# Side-chain changes in a nanobody against a DUF3304 domain-containing protein

Target, a DUF3304 domain-containing protein from Hafniaceae: MKKTIVVRNMVMLATLLTSGTVVFGESSSGANLTGVNHTQKEITSFTANGYRGQVGGYTCCVMLPDKWVSGMKVNVEWKSASKITHSFPGYSDEKKYKEWEKNVKDNYVFHSAVVDIPKYSQACDLVIHFLPCDQVKATAACTVYGRGDYPIKETLNIPEPKTCPR

Starting nanobody (both chains are numbered sequentially): EVQLVESGGGLVQPGGSLRLSCAASGSTFNINFMAWYRQAPGKGRELVAGINSNGNTAYADSVKGRFTISRDNAKNTLYLQMNSLRPEDTAVYYCAFRYLNSGSGYRENYWGQGTLVTVSS

All structures and binding effects described here are computational predictions that have yet to be confirmed by experiment.

## CDR2 and the loops on either side

The first variant changed N to D at position 54 in CDR2 and was predicted to be neutral relative to the reference, the best design so far. The amide of N54 had hydrogen-bonded to the backbone of target Y58, whereas aspartate only grazed that residue. This bond appeared dispensable, and the starting design remained the reference.

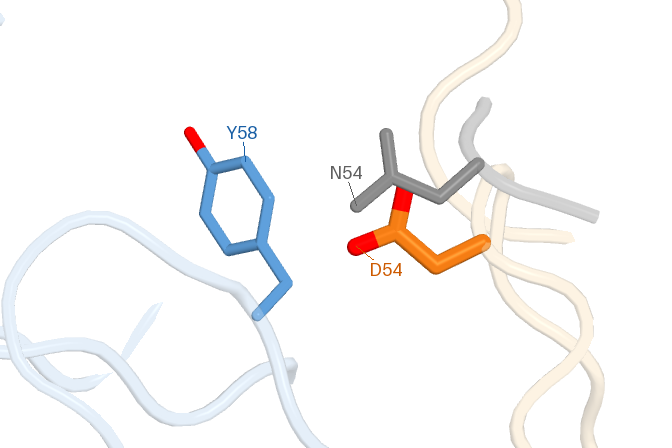
N to D at position 54 beside target Y58, with the old side chain in gray, the new one in orange and the target in blue. Each close-up shows one of several predicted models, with close polar atoms joined by dashes; some don't hold up in repeat predictions, and the text doesn't count them.

Changing N to R at position 32 in CDR1, together with G to D at position 103 in CDR3, was predicted to be deleterious. Binder N32 had hydrogen-bonded to target D125 and, through its backbone, to target N32. Arginine gave up both bonds and lay against target Y58. D103 approached target R147 without forming a salt bridge, so neither new charge found a partner. Both changes were discarded.

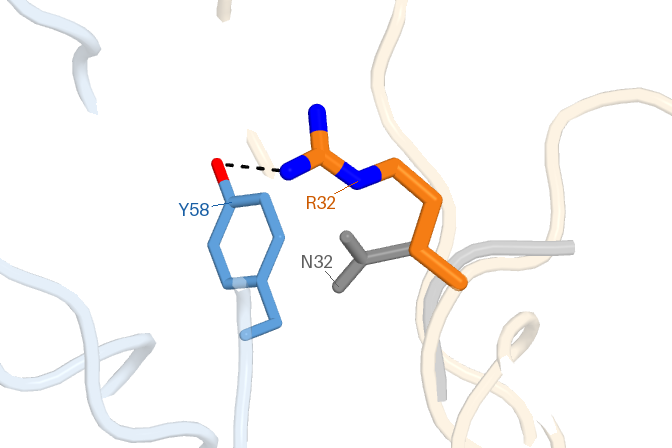
N to R at position 32 near target Y58, with the old binder superposed on the new pose.

A variant with N to R at position 109 in CDR3 scored below the reference and was not kept. The side chain traded a hydrogen bond to target Q122 for one to target S29. Framework residue R45 lost its own bond to S29 and its salt bridge with target D66, suggesting that the two arginines competed for the same region.

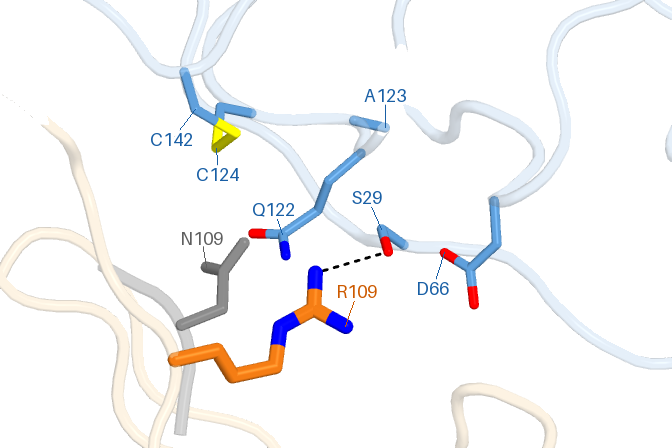
N to R at position 109, with target S29, D66, Q122 and C124.

## CDR1 and the tip of CDR3

Two adjacent changes, N to Q at position 32 and F to V at position 33, were predicted to be strongly deleterious and were dropped. No reliable model of the complex emerged. F33 had rested on target G30, C60 and C61, which the short, branched valine may have covered poorly. The longer glutamine may also have disturbed the bond to target D125.

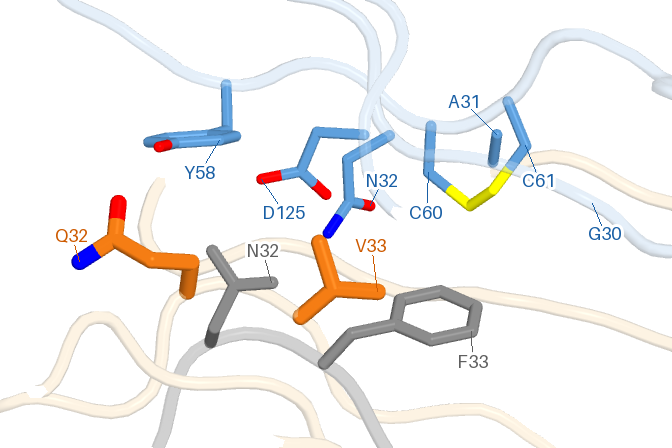
N to Q at position 32 and F to V at position 33, with target G30, N32, C60, C61 and D125.

Combining N to R at position 32 with Y to R at position 106 was predicted to be beneficial, and this variant became the reference. Y106 had contacted target T143 and hydrogen-bonded to target D149, while R106 lay along target C142 and T143. R32 only brushed target Y58. Elsewhere, binder L100 gained contact with target V144, and binder N52 and R98 bonded to the backbones of target Y58 and C124, respectively, although R45 lost its bonds to target S29 and D66. The gain may have reflected this wider resettling and could not be assigned to either change.

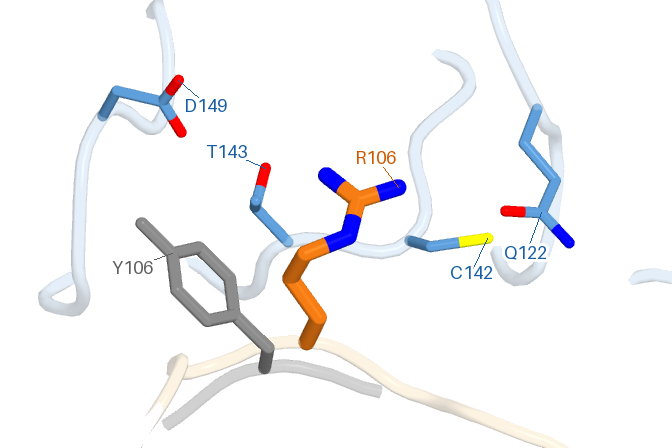
Y to R at position 106, with target C142, T143 and D149.

The pair F to L at position 33 and S to L at position 102 scored level with the reference and was not retained. L33 contacted target A31 and C60 in place of the ring's G30, C60 and C61. L102 preserved the hydrogen bond to target R147, which came from the binder's backbone and so did not require serine.

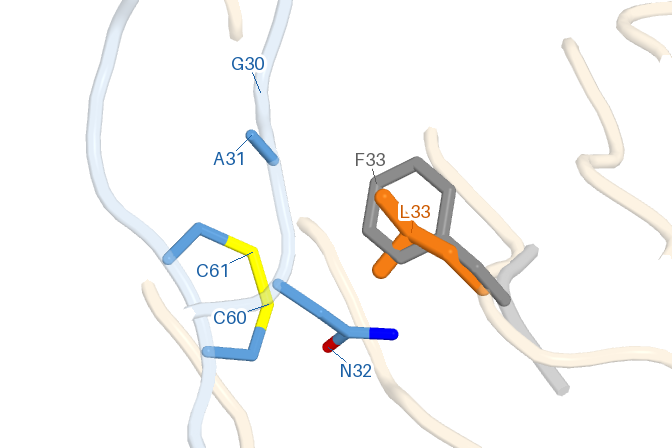
F to L at position 33, with target G30, A31, C60 and C61.

## CDR3 and target residues 124, 125 and 142–147

Changing L to I at position 100 gave a variant that scored far below the reference and was discarded. L100 had packed against target V144, but the isoleucine variant could not be placed on the target with confidence. Isoleucine is similarly hydrophobic but branches closer to the backbone, which may have disrupted the packing or the shape of CDR3.

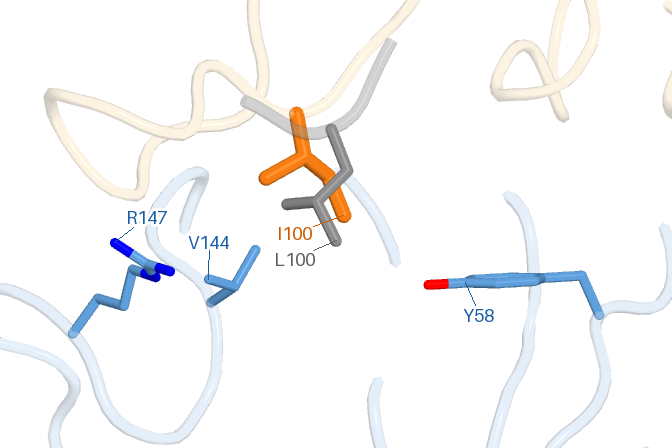
L to I at position 100, with target Y58, V144 and R147.

R to H at position 107 was predicted to be neutral, leaving the reference unchanged. R107 had formed a salt bridge with target D125, hydrogen-bonded to target Y58 and packed against target C124, D125 and V144. Histidine kept the C124 contact and the backbone-to-backbone bond with target C142, and made a hydrogen bond to D125. A full positive charge therefore seemed unnecessary here.

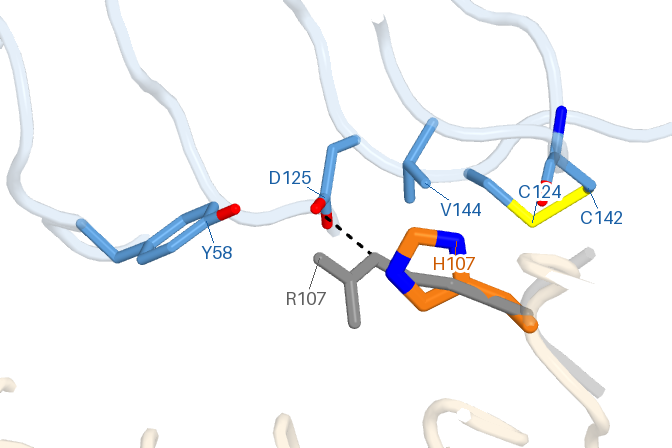
R to H at position 107, with target Y58, C124, D125, C142 and V144.

R to L at position 107 was predicted to be beneficial and was carried forward. Leucine packed against target C124, D125, C142 and V144 and preserved the backbone bond with C142. Meanwhile, binder R32 took over the salt bridge with D125 and the hydrogen bond to target Y58. Leucine probably suited the largely nonpolar patch while freeing D125 for R32, whereas arginine and histidine had each engaged D125 themselves.

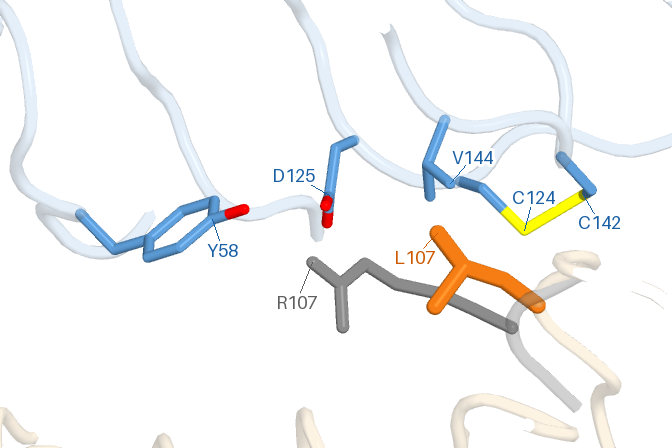
R to L at position 107, with target Y58, C124, D125, C142 and V144.

A variant carrying R to Y at position 98 and L to K at position 107 scored far below this reference and was rejected. Its binding mode could not be modelled reliably. R98 had bonded to the backbone of target G30 and packed against target C124, a dual role that a rigid ring might not reproduce. Lysine also put a charge back beside R32, although arginine had been tolerated at 107. Either change could have contributed.

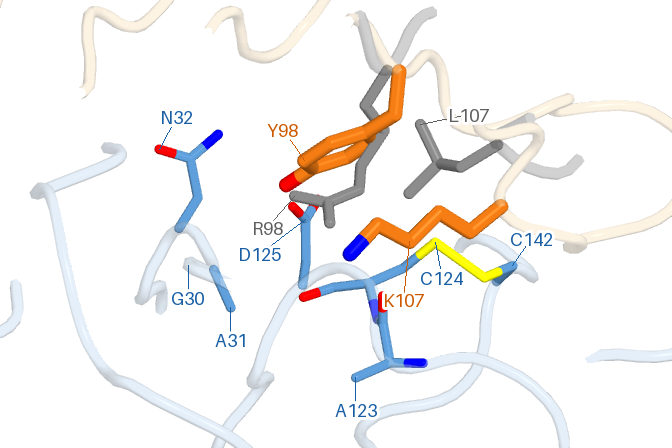
R to Y at position 98 and L to K at position 107 near target G30, C124, D125 and C142, with the variant superposed on the earlier design's pose.

## The surface around target C60 and C61

Introducing N to Y at position 52 and G to Y at position 105 was predicted to be strongly deleterious, and neither change was kept. N52 had hydrogen-bonded to target N32 and packed against target C60, while G105 lay loosely beside target C142 to V144 and R147. The variant yielded no dependable complex, so crowding by one or both rings remained a conjecture.

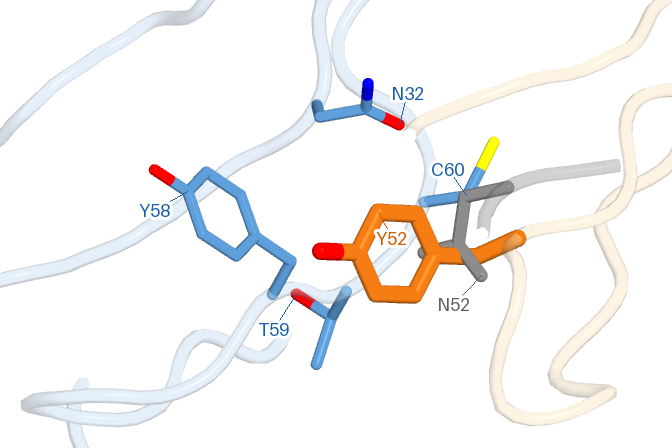
N to Y at position 52, with target N32, Y58, T59 and C60.

With F to L at position 33 and T to I at position 57, the design scored above the reference and replaced it. L33 retained only the target C61 contact of the three residues that phenylalanine had covered. T57 had lightly touched target C60, and I57 made no consistent contact. These contacts did not explain the gain. Since L33 had earlier appeared in a neutral pair, the benefit may have depended on I57 or on the intervening L107.

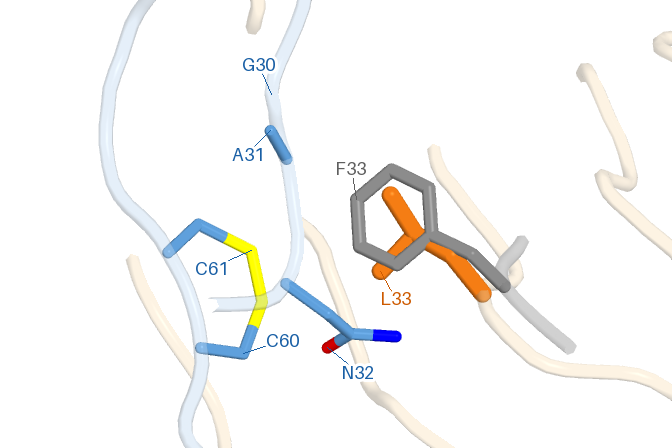
F to L at position 33, with target G30, A31, C60 and C61.

## The margins near target Q122, C60 and R147

G to P at position 105 with N to Q at position 109 was predicted to be neutral and was not adopted. Glycine had made only glancing contacts, whereas P105 packed against target R147 and formed a backbone bond with target V144. Q109, like N109 in this reference, scarcely reached target Q122. Losses elsewhere, including the bond from binder S102 to R147, may have offset the gains.

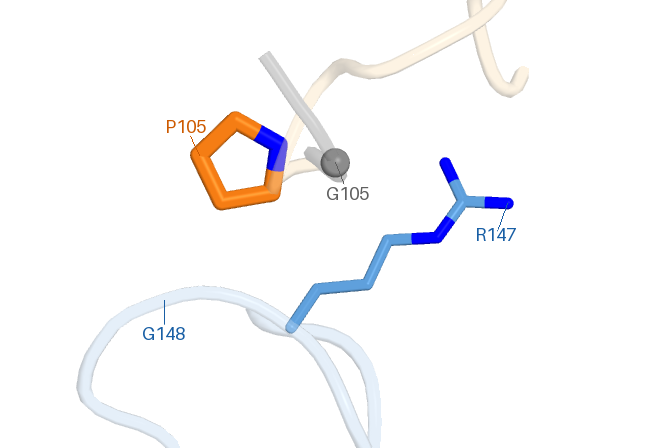
G to P at position 105, with target R147 and G148.

The reference also stayed in place after N to R at position 54 and N to D at position 109, which together scored about the same. R54 lost the bond to the backbone of target Y58, as aspartate had, again suggesting that it mattered little. D109 accepted a hydrogen bond from target Q122 without a net predicted benefit.

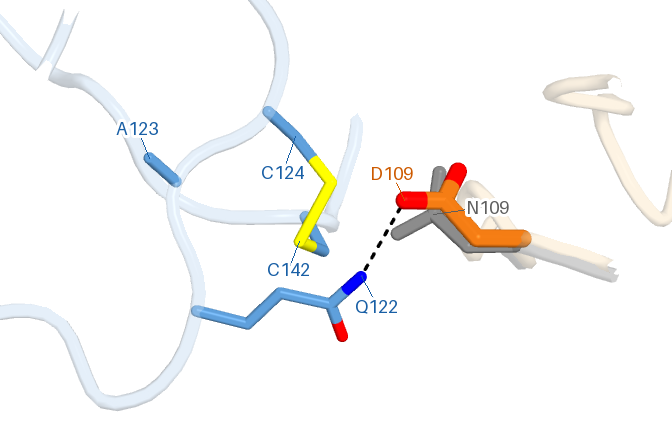
N to D at position 109, with target Q122, A123, C124 and C142.

A to Y at position 58, paired with S to Q at position 102, was predicted to be neutral and was set aside. The binder's new tyrosine packed against target C60 and C61 just as alanine had, so there seemed to be room for a ring but little to gain. Q102 kept the backbone bond to target R147.

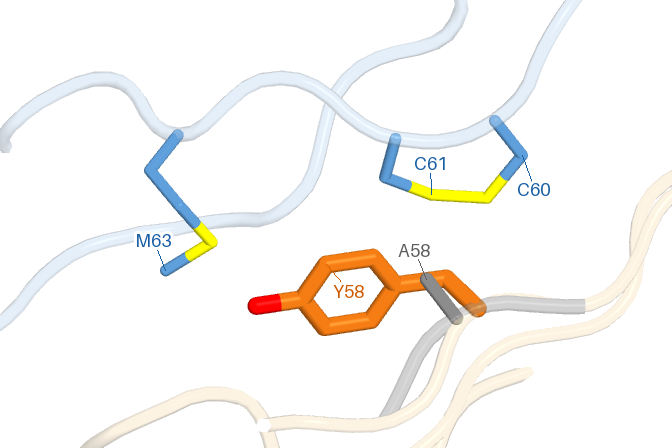
A to Y at binder position 58, with target C60, C61 and M63.

Combining S to Q at position 102 with G to F at position 105 scored on a par with the reference, which was retained. F105 packed against target R147, but Q102 no longer held the target and binder L107 lost contact with target V144. This tolerance of a ring at 105 suggested, without establishing, that position 52 had been the sensitive site in the double-tyrosine variant.

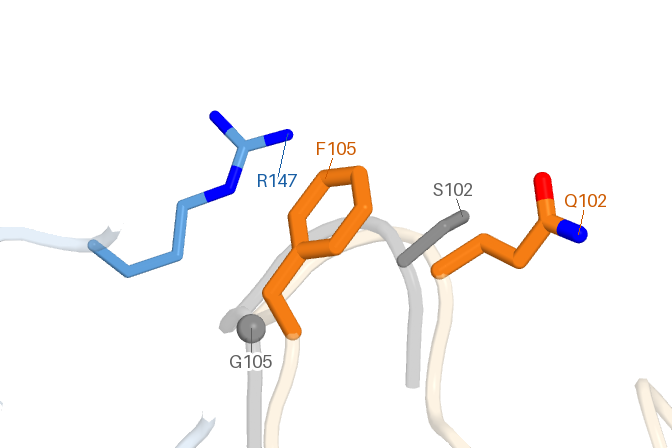
S to Q at position 102 and G to F at position 105, with target R147.

On its own, S to L at position 102 was predicted to be neutral and was not kept. The backbone bond to target R147 persisted, consistent with a side chain that contributed little to the interface.

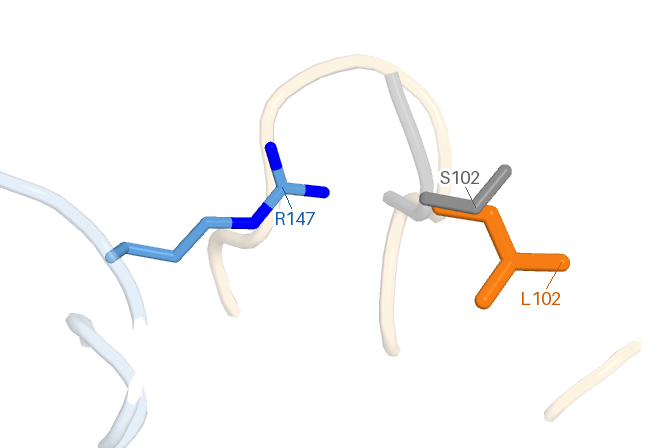
S to L at position 102, with target R147.

## The resulting interface

The best design carried R32, L33, I57, R106 and L107. It scored far above the starting nanobody, and its interface was predicted with confidence.

Final sequence: EVQLVESGGGLVQPGGSLRLSCAASGSTFNIRLMAWYRQAPGKGRELVAGINSNGNIAYADSVKGRFTISRDNAKNTLYLQMNSLRPEDTAVYYCAFRYLNSGSGRLENYWGQGTLVTVSS

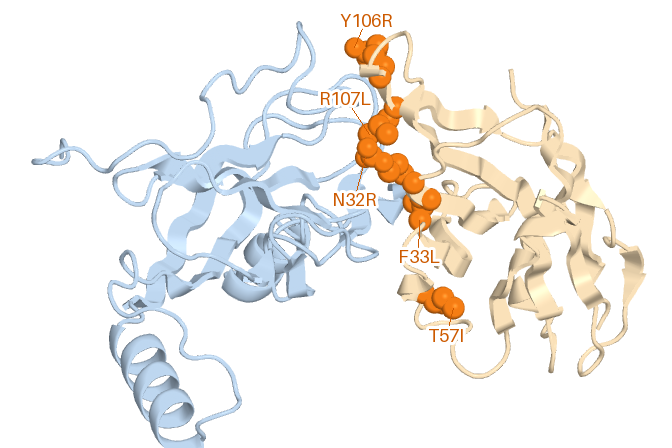
The whole final complex, with the target in pale blue, the binder in pale orange and the side chains that differ from the start as orange spheres.

The predictions favored a division of labor around target D125. Binder L107 supplied nonpolar packing against target C124, C142 and V144 and a backbone bond to C142, while binder R32 supplied the charge for D125 and bonded to target Y58. Binder R106 formed a further salt bridge with target D149 in the final model.

Target C60, C61 and M63 were met by nonpolar side chains, namely leucine or phenylalanine at binder position 33, A58 and L47. Binder N52 offered a compact amide to target N32, and R98 bonded to the backbone of target G30 and A123. Framework residues Y37, G44 and R45 held the target stretch from G25 to G30, mostly through bonds involving backbone atoms. Binder positions 54, 102 and 105 accepted varied side chains without a predicted gain.

The predictions argued against isoleucine at binder position 100 and arginine at 109. Because these were tested only in pairs, they argued more tentatively against Q32 with V33, aspartate at 103, and tyrosine in place of N52 or R98.